Side-chain changes in a minibinder against an ArsR-type helix-turn-helix protein

The site on this HTH arsR-type domain-containing protein, from unclassified Candidatus Rokubacteria, is chemically mixed. Exposed aromatic rings lie among serines and charged side chains, so a binder must cover nonpolar surface while giving partners to the polar groups it buries. All structures and outcomes here are computational predictions, untested by experiment.

Target sequence: MALLKIAQPHARAAAARSFHALADETRLRILDLLRDGERCVCELQDWLGMSQSALSFHLKTMKDAGLLIDRRQGRWVYYRLNPAGLSALEDTLSGLINHS

Starting binder, 87 residues: MKYFVYENENLMAGLGYDEENEKYKLNFDYLGFYSDALFDVDEEEALKGFKEVAEYYGVEDLSLIKEVSKEEHEEFLERMMERVRNR

Backbone model:
Amino acid sequence: MALLKIAQPHARAAAARSFHALADETRLRILDLLRDGERCVCELQDWLGMSQSALSFHLKTMKDAGLLIDRRQGRWVYYRLNPAGLSALEDTLSGLINHS
Amino acid sequence: MKYFVYENENLMAGLGYDEENEKYKLNFDYLGFYSDALFDVDEEEALKGFKEVAEYYGVEDLSLIKEVSKEEHEEFLERMMERVRNR
């Protein structure tokens, strides 16, 4: 019997990675900064007041969790929210609230 | 090129030069959450970045970050990846 939608090991591992990536005030600020569209790493650095290394660490943690997508244009790297990843998290929480 | 490692009960992290991308790379595993990040900066700034990440994960004594040989770094990463694979 599965008490939760995430009883399957792969689904649990994916959800854990996503929740781990969100358990941080800086990464929540990054989500907020990206809600209106993609931004380059340079803009995020300026807004957040962070070194390139610290920002890269946070962005990669979020990208590996499936929450962000990057693209490159020349020497510029842009990030945006990943709708599929965010929807999967929303579905997980909704499944917990509405299961019966 | 310099190589660095740190390990405690919660964190394994290593900094080395990734020749393929021509950038410093941090490989890290914190409480079973593995990731890696490319640091597009020089060695001094890359080490500073490593220290920032270590502090983020609660490391209080940064002198425990050890400079190691390239071979020692490779062995450290293999040990980390073996733990990731066995999870």

The binder presents strands 3 and 4, a loop and helix 1 to a mostly helical surface. Each candidate is compared with the parent sequence, the best design up to that point.

The first candidate changes phenylalanine 39 to valine, which is predicted to be beneficial. Both residues pack against target Ser53 from strand 4. Three hydrogen bonds disappear elsewhere, but binder Leu26 and Ser35 now reach target Phe57, and Ser35 also meets Thr61. The smaller side chain may let the strands settle closer. Val39 enters the parent sequence.

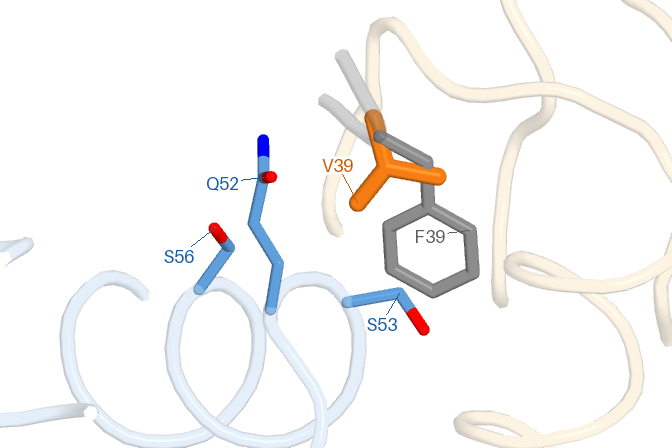
Phenylalanine 39 to valine near target Gln52, Ser53 and Ser56, with the old side chain gray, the new one orange and target residues blue. In every panel, a dashed line is a polar contact in that particular model; the discussion ignores those that don't recur across predictions.

Changing tyrosine 30 to histidine and valine 41 to threonine is also predicted to be beneficial. On strand 3, the tyrosine only grazes target His20, whereas histidine hydrogen-bonds to it through both backbone and side chain. In the loop, Thr41 gives up the valine's packing on target Gln52, while binder Tyr57 gains a hydrogen bond to target Arg27. The His20 bonds are a plausible cause, though neither change is isolated. Both are kept.

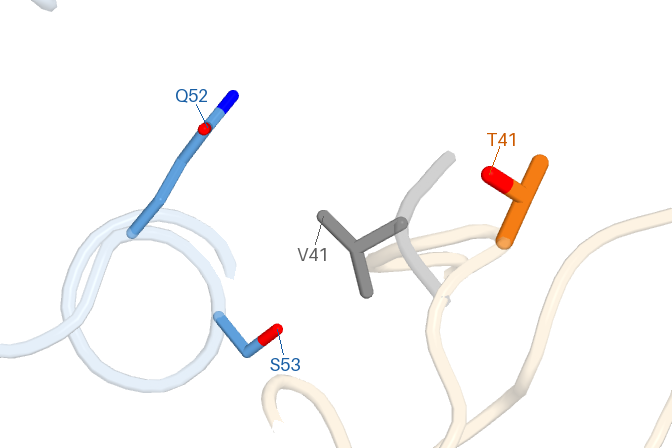
Valine 41 to threonine beside target Gln52 and Ser53.

Valine 39 to serine is predicted to be strongly deleterious. A hydrogen bond replaces the packing on target Ser53, and contacts with target Thr61, Gln52 and Arg27 are lost elsewhere. Although it faces a polar residue, this position appears to need a compact nonpolar group.

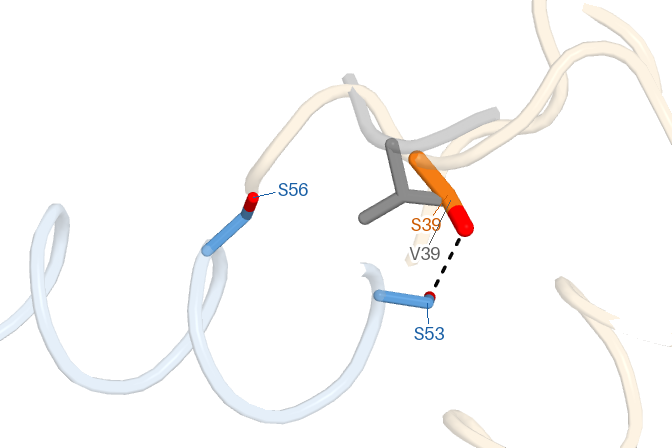
Valine 39 to serine beside target Ser53 and Ser56.

For glutamate 52 to proline, in helix 1, the predicted effect is strongly deleterious. The glutamate hydrogen-bonds to the backbone and side chain of target Ser51 and packs on Ala54. Proline touches Ala54, Phe57 and His58 but cannot make those bonds, and it may distort the helix. Binder Ser35 also loses its hold on target Phe57 and Thr61.

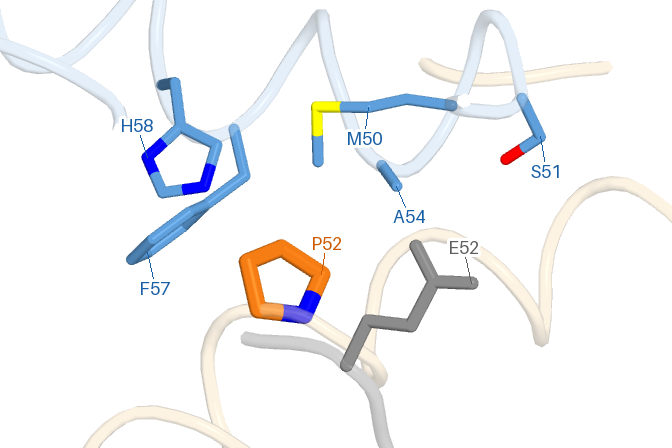
Glutamate 52 to proline among target Met50, Ser51, Ala54, Phe57 and His58.

Together, serine 35 to aspartate and glutamate 45 to leucine are predicted to be deleterious. On strand 4, Asp35 forms a salt bridge with target Arg17 and a hydrogen bond to His20, but binder His30 loses its own bonds to His20, perhaps through competition. In helix 1, Leu45 cannot reproduce the glutamate's bond to the target Gln52 backbone.

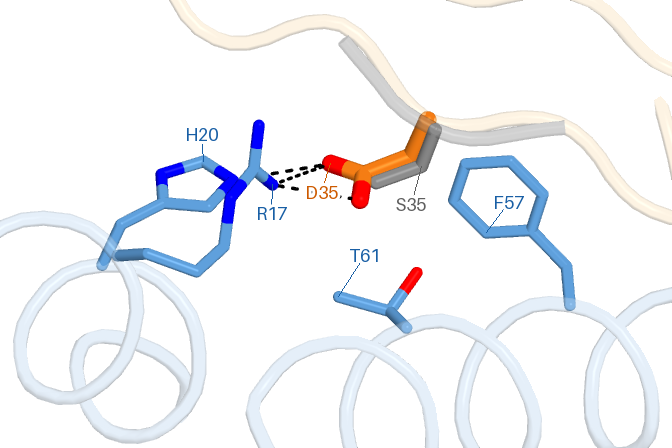
Serine 35 to aspartate among target Arg17, His20, Phe57 and Thr61.

The next candidate combines leucine 26 to isoleucine with glutamate 52 to alanine, and the pair is predicted to be strongly deleterious. Ile26, on strand 3, still packs on target Phe57. Ala52 loses both bonds to target Ser51 and scarcely reaches Ala54, making it the likelier cause, as the proline result also suggests.

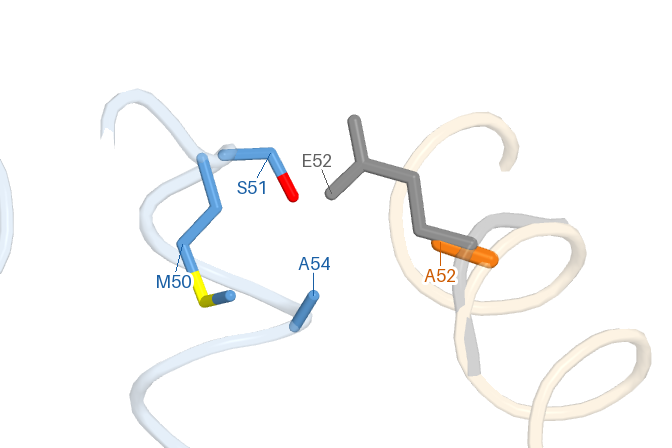
Glutamate 52 to alanine near target Met50, Ser51 and Ala54.

On its own, glutamate 45 to arginine is predicted to be deleterious. The bond to the target Gln52 backbone disappears, and new bonds to target Ser53, from the Arg45 backbone and from binder Asp40, do not compensate. Carboxylates accept hydrogen bonds while arginine side chains donate them, so this spot may call for an acceptor.

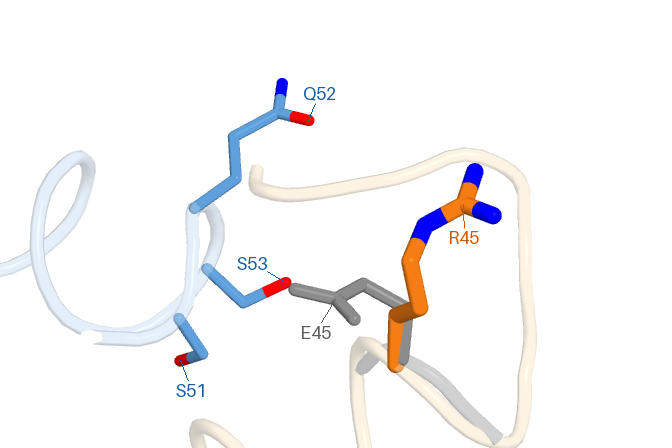
Glutamate 45 to arginine beside target Ser51, Gln52 and Ser53.

With glutamate 52 to threonine and valine 53 to tryptophan, the predicted result is strongly deleterious, and no reliable binding arrangement emerges. In the parent sequence, Val53 of helix 1 lies against target Ala54 and Phe57. Tryptophan may be too large there, and threonine too short to reach target Ser51, but neither idea can be checked against contacts.

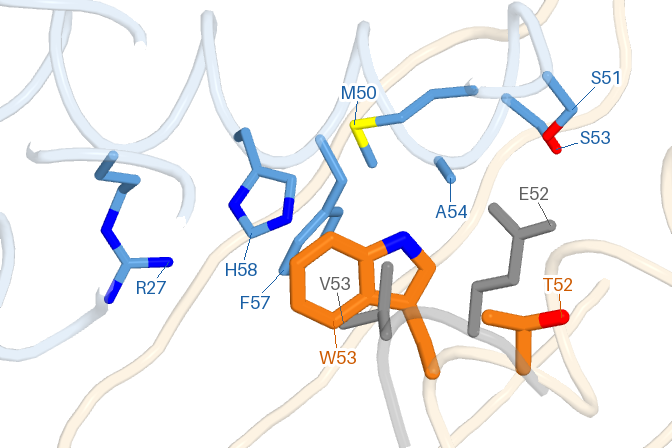
Valine 53 to tryptophan and glutamate 52 to threonine, with target Arg27, Met50, Ser51, Ser53, Ala54, Phe57 and His58.

Pairing phenylalanine 33 to glycine with valine 53 to asparagine is predicted to be strongly deleterious. Glycine removes a strand 4 ring that covers target Ala16, Arg17 and His20, and binder His30 loses its bonds to His20. Asn53 stays on target Phe57 and bonds to His58 but leaves Ala54. Either loss of nonpolar contact could be responsible.

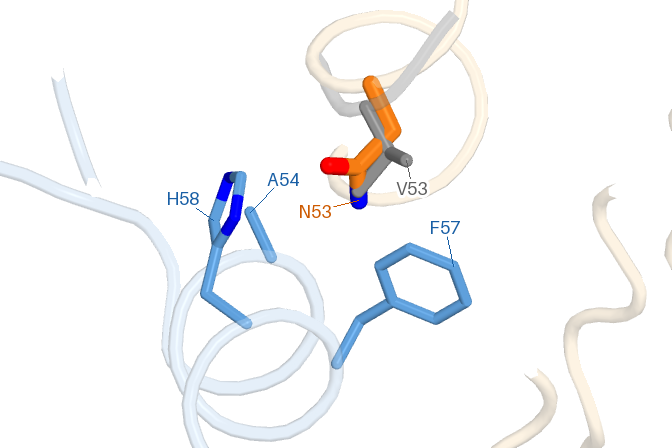
Valine 53 to asparagine near target Ala54, Phe57 and His58.

Glutamate 45 to aspartate, made alongside tyrosine 56 to alanine, is predicted to be beneficial. The shorter carboxylate keeps the bond to the target Gln52 backbone, packs on that residue and adds bonds to the backbone and side chain of Ser53. Binder Gly49 gains a backbone bond to target Ser51. Ala56, in helix 1, gives up the tyrosine's packing on target His58. Aspartate probably draws the helix closer, although removing the ring could also help. Both changes join the parent sequence.

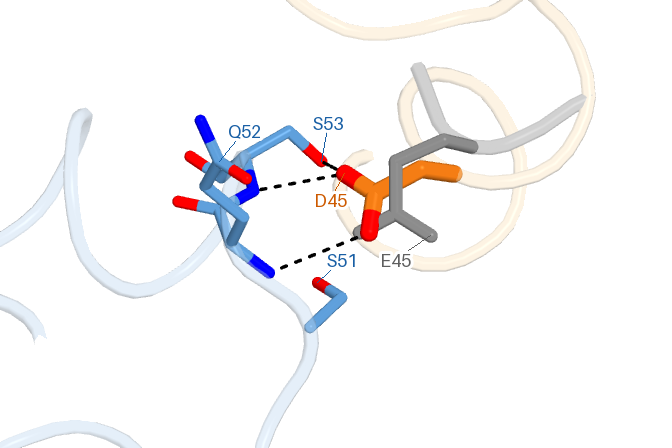
Glutamate 45 to aspartate beside target Ser51, Gln52 and Ser53.

When leucine 26 to glutamate accompanies glutamate 52 to arginine, the predicted effect is strongly deleterious, and the binder cannot be placed with confidence. One change puts a charge where leucine meets target Phe57, and the other reverses the charge facing target Ser51. Either could disrupt the interface.

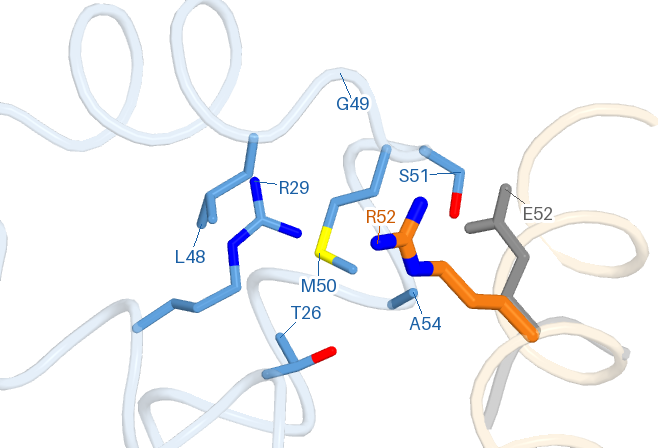
Glutamate 52 to arginine, laid onto the parent sequence's pose, with target Thr26, Arg29, Leu48, Gly49, Met50, Ser51 and Ala54.

Phenylalanine 33 to histidine plus threonine 41 to valine is predicted to be neutral. Histidine covers the same target residues as phenylalanine, Ala16, Arg17 and His20, suggesting that a flat ring suffices. In this background, threonine and valine both pack on target Gln52. The parent sequence stands.

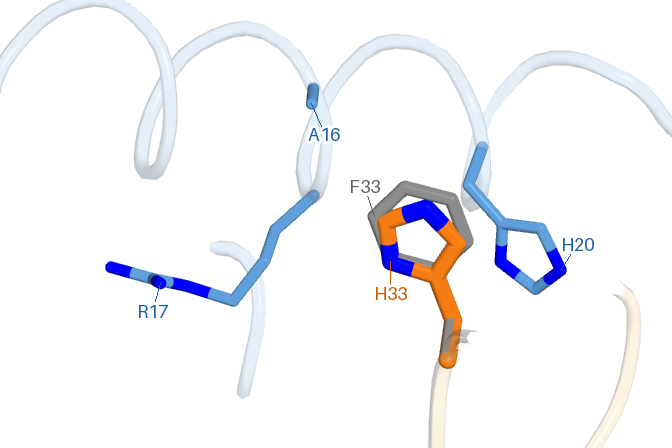
Phenylalanine 33 to histidine against target Ala16, Arg17 and His20.

Aspartate 40 to glutamate and lysine 48 to arginine are jointly predicted to be neutral, and are not adopted. Both preserve charge. Loop residue 40 remains only loosely in touch with target Gln52, and residue 48, in helix 1, still packs on target Ser51.

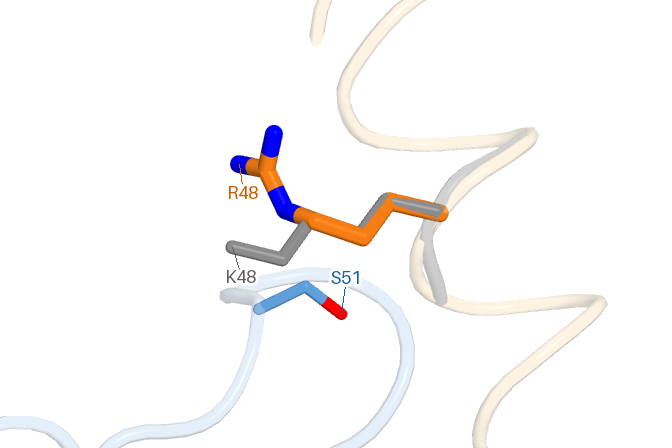
Lysine 48 to arginine beside target Ser51.

For aspartate 36 to leucine, on strand 4, the prediction is neutral. The salt bridge to target Lys60 disappears, but the backbone hydrogen bond to it survives, and binder Val39 gains packing on target Gln52 and Ser56. The salt bridge may contribute little, as is common near solvent. Asp36 stays.

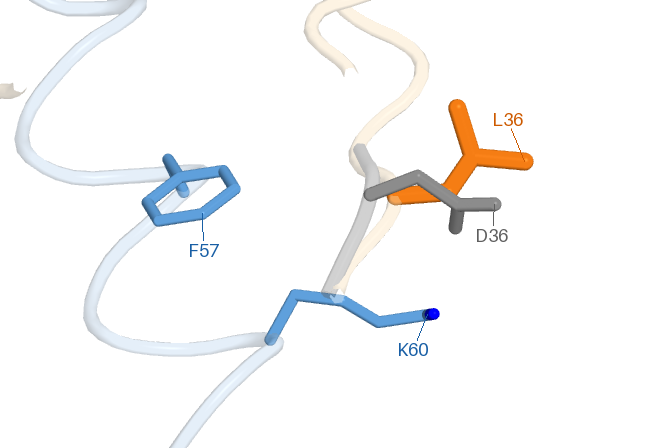
Aspartate 36 to leucine near target Phe57 and Lys60.

A candidate carrying aspartate 45 to leucine and valine 53 to phenylalanine is predicted to be strongly deleterious. Leucine abolishes the aspartate's hydrogen bonds to target Gln52 and Ser53. Phe53 reaches target Phe57 and His58 but leaves Ala54, and packing on Ser51, Gln52 and Thr61 is lost elsewhere. Missing bonds and added bulk may both contribute.

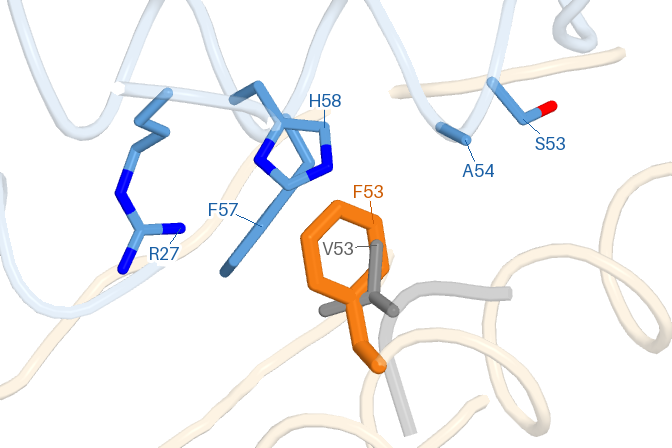
Valine 53 to phenylalanine among target Arg27, Ser53, Ala54, Phe57 and His58.

Changing phenylalanine 28 to asparagine, on strand 3, is predicted to be neutral, and Phe28 is retained. Asparagine still packs on target Phe57. Several other binder residues surround that ring, which may make a second aromatic group dispensable.

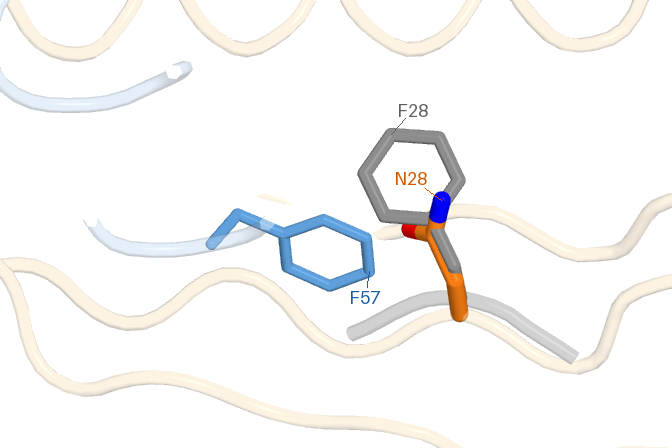
Phenylalanine 28 to asparagine beside target Phe57.

The best design therefore carries His30, Val39, Thr41, Asp45 and Ala56. Its modelled interface is confident and is predicted to be far better than the starting one.

Final binder: MKYFVYENENLMAGLGYDEENEKYKLNFDHLGFYSDALVDTDEEDALKGFKEVAEAYGVEDLSLIKEVSKEEHEEFLERMMERVRNR

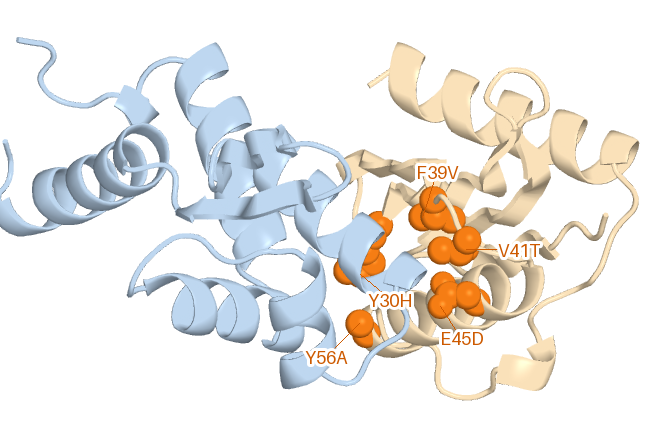
The final complex, with the target pale blue, the binder pale orange and side chains that differ from the start as orange spheres.

Against this target, the predictions favor two carboxylates on binder helix 1: Glu52 for target Ser51, and the shorter Asp45 for target Gln52 and Ser53. They also favor a compact nonpolar residue at binder position 39. Binder Leu26, Phe28, Ser35, Ala37, Val53 and Tyr57 enclose target Phe57, with valine apparently the right size at position 53, although it is only ever changed in pairs. Near target His20, the favored arrangement is a hydrogen-bonding histidine at binder position 30 and a ring at 33.

Binder positions 28, 36, 40, 41 and 48 appear tolerant of the changes tried, and 56 does not need a ring. The predictions argue against replacing Glu52, placing leucine or arginine at 45, or placing serine at 39, even when the change brings a new contact of its own.